# Design review: a minibinder for a bacterial DUF2075 domain-containing protein

The target is a bacterial DUF2075 domain-containing protein.

Target sequence: MRSFRSEKVSAFVKAVLDSDKAAARTLLREVAPRYPIAVTRDLGRARAWIRAHARGSERYGLVASSQAQRLKPHAIDVRVNVDPDQWFLNDRHDTRSSYYLEDAATEFQVQGLELDWVCVTWDADLRRHADSWRYQSFRGDAWTTIHKGDRKRYLLNAYRVLLTRARQGMIVFVPPGDPSDPTRAPSFYDDTYQYLIGFGIADV

Starting binder sequence: MSIKVLKEIEIEKFTVEIRYNTKRGLYGVKITDRKTGEYLVAAPNKEYGFLIADYKVRSESRDEFMDFLLDHKDKFKEIIKELQ

Predicted complex (target, then binder):
Amino acid sequence: MRSFRSEKVSAFVKAVLDSDKAAARTLLREVAPRYPIAVTRDLGRARAWIRAHARGSERYGLVASSQAQRLKPHAIDVRVNVDPDQWFLNDRHDTRSSYYLEDAATEFQVQGLELDWVCVTWDADLRRHADSWRYQSFRGDAWTTIHKGDRKRYLLNAYRVLLTRARQGMIVFVPPGDPSDPTRAPSFYDDTYQYLIGFGIADV
Amino acid sequence: MSIKVLKEIEIEKFTVEIRYNTKRGLYGVKITDRKTGEYLVAAPNKEYGFLIADYKVRSESRDEFMDFLLDHKDKFKEIIKELQ
């Protein structure tokens, strides 16, 4: 059963993804006192933040879009299927479990699961540019623009699933990119980062 | 072992299996390119349409599988509804 906090987080996430900046700022002020949200450009800091916030038997994990094809330099490979039983049910001593913060689950694998904390790892498949969303599909060696409305809506909905998975709080990792790698140019990520911190989300 | 294939249809170059995952309690579709064996598995989701559950496709083929899924999503949802 969802709480009032869960409804406010969902509304905040919807406003962010709909580019409703005024609503997003207002909802963040309502949510943040009782639901920690942070953004970082450093995956190590994201892992530390989650481990510092989680208490007792609370569950946490890394999540990524199933189309997030360029996170592999950060050791996040969405092409590797996580076993939901191992990832969700195994304890913190199992390297395949969500507690190790190594294997990322995608929107399907976390659908219907209750997590307490997540690190949402953001890739260039969904990115800000010129104050709007751009939708990209990775094709072996390059990102290509997605033009079909149903494909764009799927991608937004995938991020909505990821951003609403955690009951207690979340951190968003936006990679810094690599200027020497044309598939991960910093410009693919910088505007997304600036968009998120522009609402007042804590930068760690 | 946990997957029951309830119906199989052919559309264009794809074979579509309408499936029930007994372990997760979810209906879904598996779309397979008959020539290459590449496939995509998706499940309907009330809030988000379909969510990808699994795939084995080259990067070059993913757009085609996604387009096929989304172009036929209403047909697949109707068939799933009739099987419930």

All structures and binding outcomes described here come from computation, and none has been measured.

## The binder's strands and N-terminus

The first candidate changes R to E at position 19, in the binder's second strand, and comes out behind the starting design in the prediction. R19 has no stable contact with the target, and with glutamate there the binder cannot be placed with confidence. The contacts do not explain the cost of this charge reversal, and the starting design remains the incumbent.

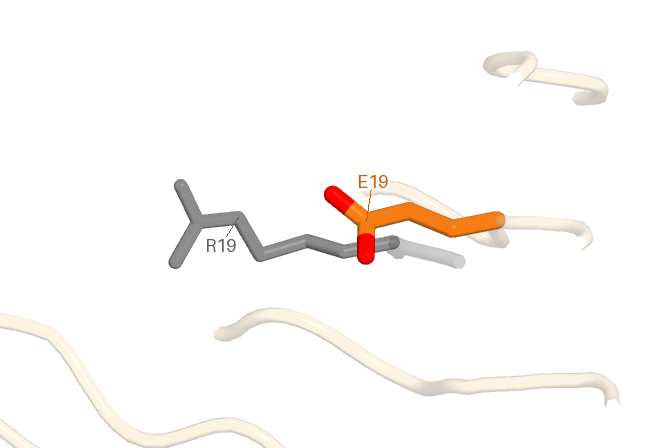
R to E at binder position 19, with the old side chain in gray and the new in orange; target residues, blue in the close-ups, are too distant to appear here. Here and below, any dashes link polar atoms that lie close in one sampled model; the text goes by what most predictions agree on, which may be fewer bonds.

Changing A to V at position 43, in the fourth strand, is predicted to be severely damaging. Binder A43 rests against target F108, whereas the valine candidate has no reliable bound arrangement. A likely reading is that the aromatic ring leaves room for a methyl group but not for a branched side chain. Alanine stays.

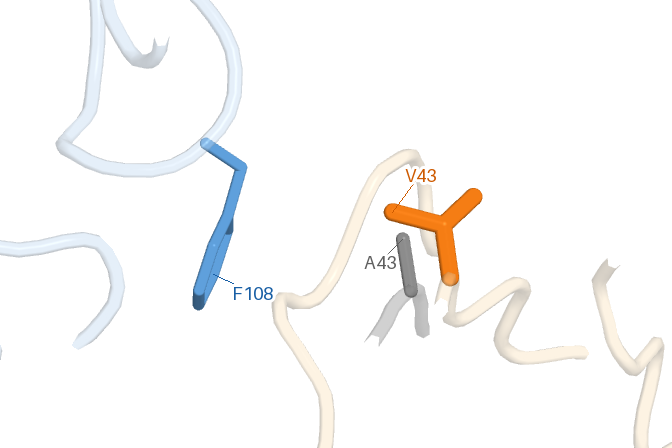
A to V at binder position 43, beside target F108.

With M to S at position 1, the candidate comes out ahead in the prediction and becomes the incumbent. Neither methionine nor the smaller, more polar serine holds a contact with the target from the binder's N-terminus, so the interface offers no explanation for the gain.

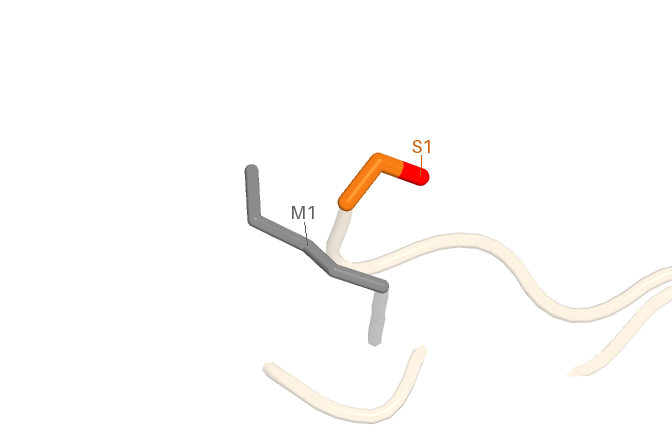
M to S at binder position 1, with no target residue near enough to draw.

The change of Y to F at position 39, in the fourth strand, falls far behind in the prediction and is dropped. Binder Y39 makes no persistent target contact in the incumbent, yet removing its hydroxyl leaves the modelled complex uncertain. The hydroxyl may support the binder's own structure, but the contacts give no direct reason.

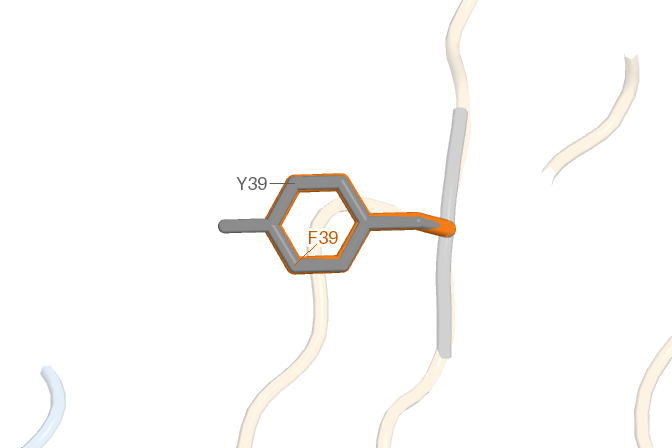
Y to F at binder position 39, overlaid on the incumbent's pose, with no target residue in drawing range.

Replacing A with L at position 53, in the fifth strand, is predicted to do heavy damage. Like binder A43, A53 lies against target F108, and the larger residue again yields no dependable placement. Leucine is chemically suited to an aromatic neighbour, so the trouble is probably its size. The incumbent keeps A53.

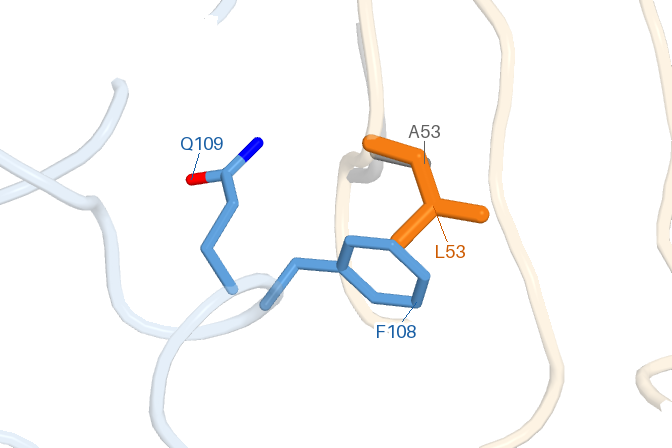
A to L at binder position 53, overlaid on the incumbent's pose, with target F108 and Q109.

## The helix and the neighbouring fifth strand

In the binder's helix, D to I at position 71 comes out far behind in the prediction. Binder D71 forms a salt bridge with target K148, and the isoleucine candidate has no well-defined binding mode. A hydrocarbon side chain cannot pair with the lysine's positive charge, which plausibly accounts for the loss. D71 is retained.

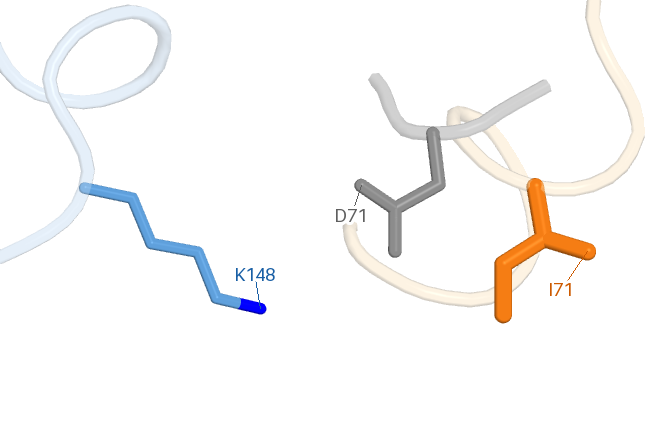
D to I at binder position 71, with target K148.

S to L at position 59, near the start of the helix, is predicted to be strongly damaging and is not kept. The serine sits against target R139, while with leucine the binder's position becomes unclear. This part of the helix may approach the target too closely to accommodate a bulky, nonpolar group.

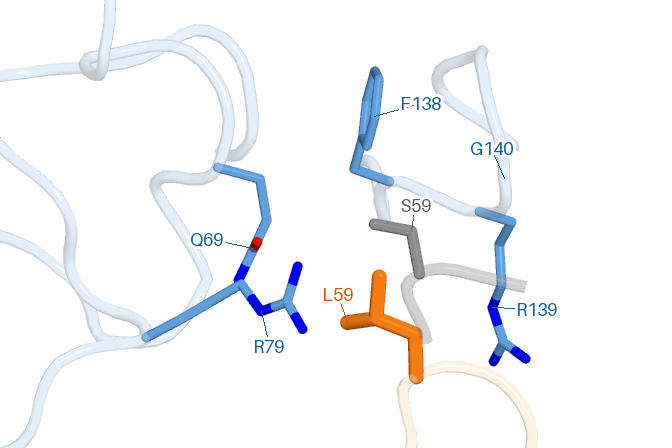
S to L at binder position 59, among target Q69, R79, F138, R139 and G140.

Changing I to V at position 52, in the fifth strand, is predicted to be advantageous, and V52 joins S1 in the incumbent. Both residues make a backbone hydrogen bond to target Y154 and nestle against it, so the contacts alone do not separate them. Valine keeps the beta branching that suits a strand, and being one carbon smaller it may fit more easily beside the tyrosine.

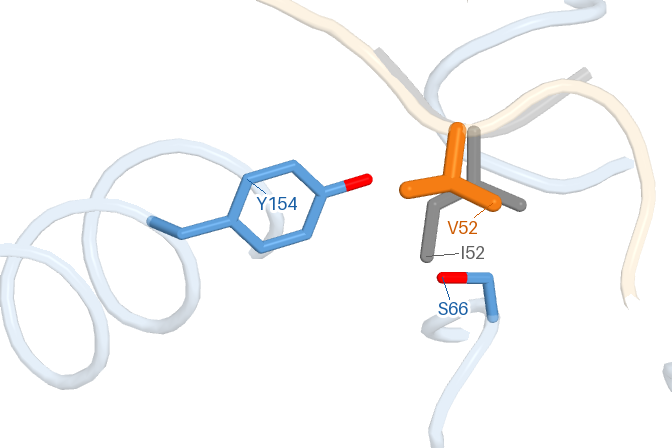
I to V at binder position 52, with target S66 and Y154.

The candidate with D to Q at position 67, in the helix, trails the incumbent by a wide margin in the prediction. Binder D67 lies against target K148 and forms salt bridges with both K148 and R151. Glutamine gives no trustworthy complex, which suggests that a longer, neutral hydrogen-bonding group cannot stand in for the carboxylate. The aspartate stays.

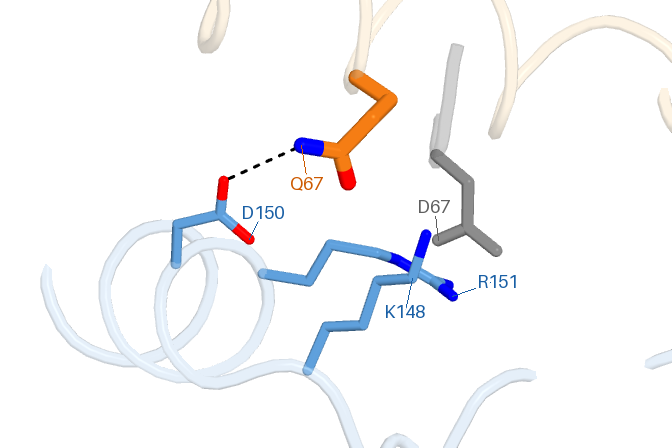
D to Q at binder position 67, with target K148, D150 and R151.

## Contacts around target F108, N157 and Y154

R to Q at position 24, in a binder loop, is predicted to be tolerated, with the candidate about level with the incumbent. The arginine leans on target P84 and F108, whereas glutamine keeps no lasting target contact. That packing therefore seems to contribute little. With no gain from the change, R24 remains.

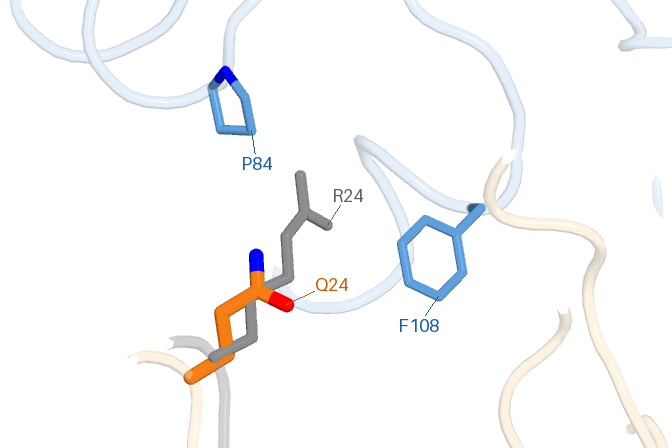
R to Q at binder position 24, with target P84 and F108.

Changing Y to H at position 48, in the fifth strand, leaves the prediction essentially unchanged. Binder Y48 touches target N157 and V161, while the smaller histidine ring keeps only the N157 contact. Reaching V161 appears dispensable, at least while a ring occupies this position. The incumbent continues with tyrosine.

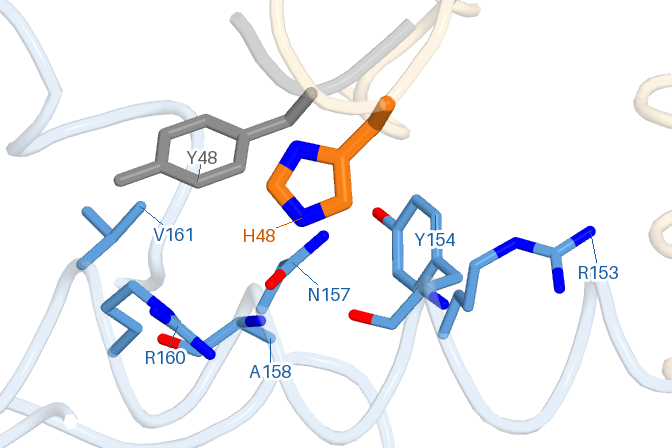
Y to H at binder position 48, with target residues including N157, R160 and V161.

For V to Q at position 52, the predicted damage is large. Binder V52 contacts target Y154 through both packing and a backbone hydrogen bond, but the glutamine candidate cannot be positioned reliably. Glutamine has the same backbone groups, so the side chain is the probable cause. Isoleucine and valine both support the modelled complex, pointing to a preference for a branched, nonpolar residue, and V52 is kept.

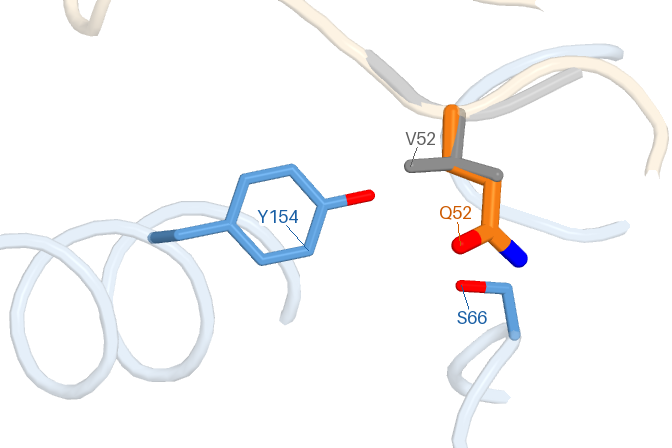
V to Q at binder position 52, with target S66 and Y154.

## The target's basic patch and the loop from V80 to W87

D to Q at position 63, in the helix, comes out far behind in the prediction and is set aside. Binder D63 hydrogen bonds to target S137 and forms salt bridges with target R139 and R151. No convincing arrangement emerges with glutamine. Its amide could still hydrogen bond to a serine, but it cannot offset the charge of the arginines, and its extra length may also fit poorly.

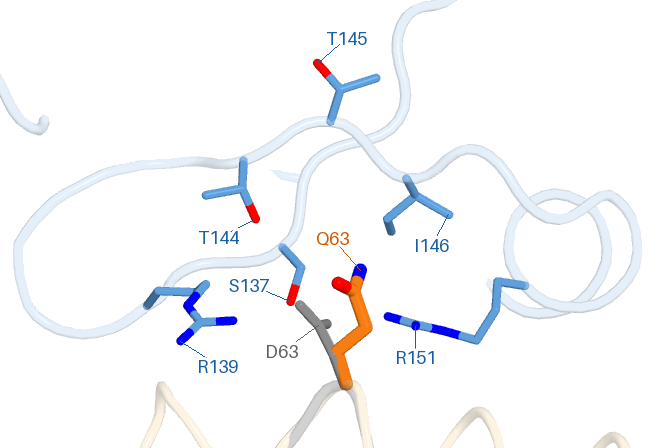
D to Q at binder position 63, overlaid on the incumbent's pose, with target residues including S137, R139 and R151.

D to G at position 54, in the fifth strand, comes out far ahead in the prediction. Binder D54 hydrogen bonds to target N81, while glycine only grazes target V80 and N81. Elsewhere, binder Y55 gains packing against target V80, binder S59 gains a hydrogen bond to the backbone of target G140, and binder E60 settles against that same glycine. The hydrogen bond from binder N45 to target Q111 is lost, as is the contact of binder L51 with target Y154.

Removing the side chain, or freeing the backbone, may let the strand and helix seat themselves better, outweighing the lost interactions. The new incumbent carries S1, V52 and G54.

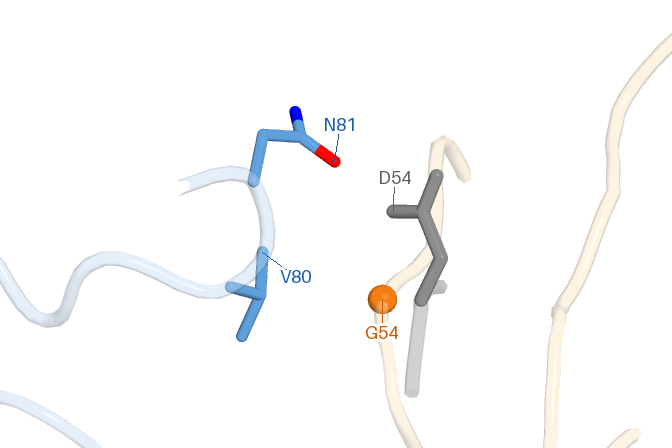
D to G at binder position 54, with target V80 and N81.

A change of D to Y at position 67 is predicted to be highly damaging. The incumbent's aspartate still bridges target K148 and R151, and tyrosine leaves the binding mode unresolved. The ring's bulk may contribute, but glutamine also fares badly here, so the simplest shared explanation is the missing negative charge. Binder D67 is retained.

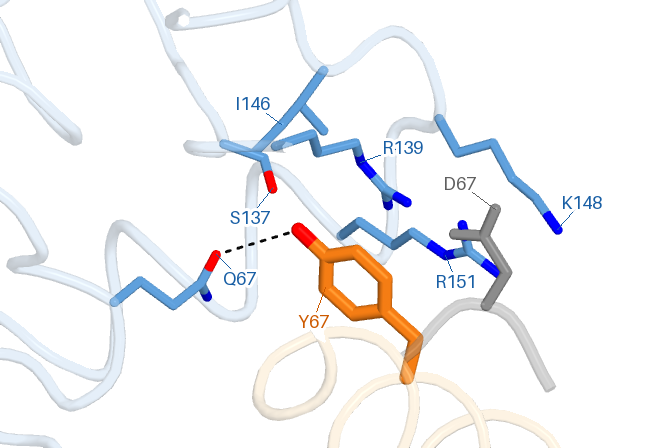
D to Y at binder position 67, with target residues including R139, K148 and R151.

R to E at position 19, made this time on the current incumbent, is predicted to be advantageous and is carried forward. Where arginine has no stable target contact, binder E19 lies against target W87. Binder I3 and N21 also gain packing against that tryptophan, and N21 adds a hydrogen bond to the backbone of target Q86.

The same change comes out behind on the starting design, so its value appears to depend on the changes since adopted at positions 1, 52 and 54. A shift in seating may bring the second strand within reach of the target loop, although no candidate isolates which of those changes is responsible.

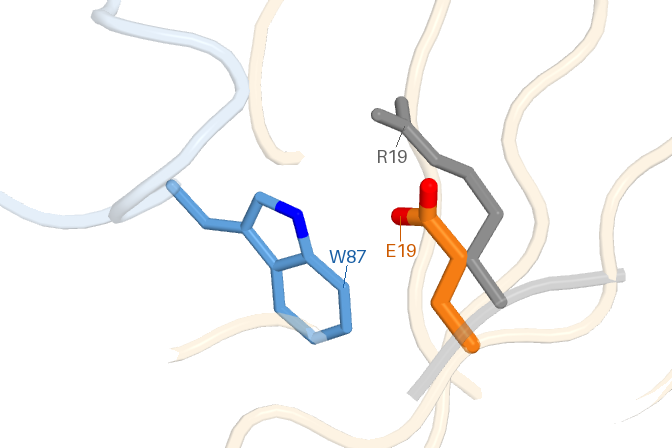
R to E at binder position 19, beside target W87.

With D to L at position 71, the candidate lands far behind in the prediction. The aspartate's salt bridge to target K148 is no longer possible, and the complex cannot be modelled with confidence. Leucine generally suits a helix better than isoleucine, yet both fare badly here, which implicates the lost charge more than side-chain shape. Binder D71 stays.

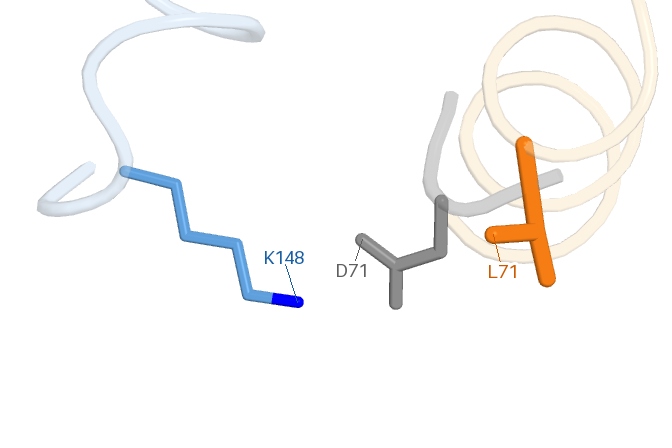
D to L at binder position 71, with target K148.

Changing L to N at position 70, in the helix, is predicted to be very damaging, and the incumbent stands. Binder L70 fits against target D150 and R151, whereas asparagine gives no settled placement. Charged residues also have hydrocarbon segments, and leucine probably covers these better than a polar amide can. Asparagine's weaker tendency to form helices may add to the cost.

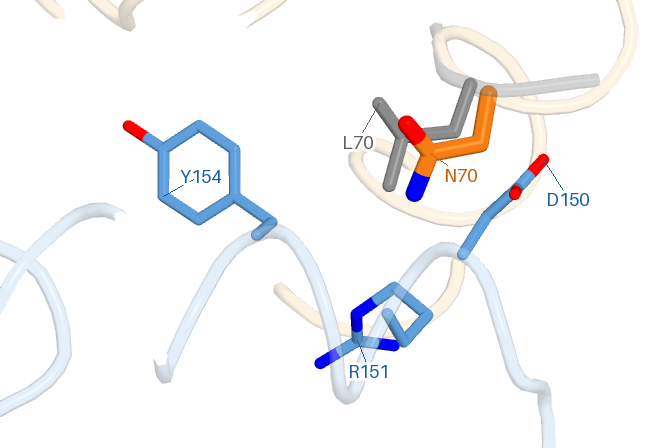
L to N at binder position 70, overlaid on the incumbent's pose, with target D150, R151 and Y154.

## The interface as a whole

The best design overall combines M to S at position 1, R to E at position 19, I to V at position 52 and D to G at position 54. It comes out far ahead of the starting design in the prediction, and its interface is modelled with confidence.

Final binder sequence: SSIKVLKEIEIEKFTVEIEYNTKRGLYGVKITDRKTGEYLVAAPNKEYGFLVAGYKVRSESRDEFMDFLLDHKDKFKEIIKELQ

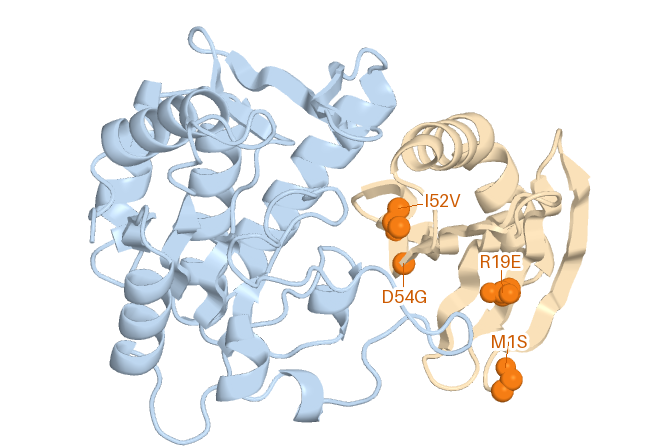
The whole final complex, with the target in pale blue, the binder in pale orange and the side chains that differ from the start as orange spheres.

The predictions favor an acidic helix face against the target's basic patch of R139, K148 and R151. Binder D63, D67 and D71 supply it, and every neutral replacement tried, whether polar, aliphatic or aromatic, is predicted to be strongly damaging. On the same helix, leucine is preferred to asparagine at position 70, and the small serine to leucine at position 59.

On the strands, the predictions favor compact side chains: alanine at binder positions 43 and 53 against target F108, valine at 52 against target Y154, and glycine at 54 beside target V80 and N81. Binder L51 and Y55 also engage the target in the model, although no candidate varies them. Tyrosine is preferred to phenylalanine at position 39, which touches target P84 in the final design. Positions 24 and 48 look more permissive, on the evidence of one change each.

Around target W87, the favored surface consists of binder I3, E19, N21 and V41, with glutamate predicted to help only in the later background. Overall, the predictions favor keeping the helix's charge pairs and its nonpolar packing, while avoiding added bulk at binder positions 43, 53 and 59 and polar amides at 52 and 70.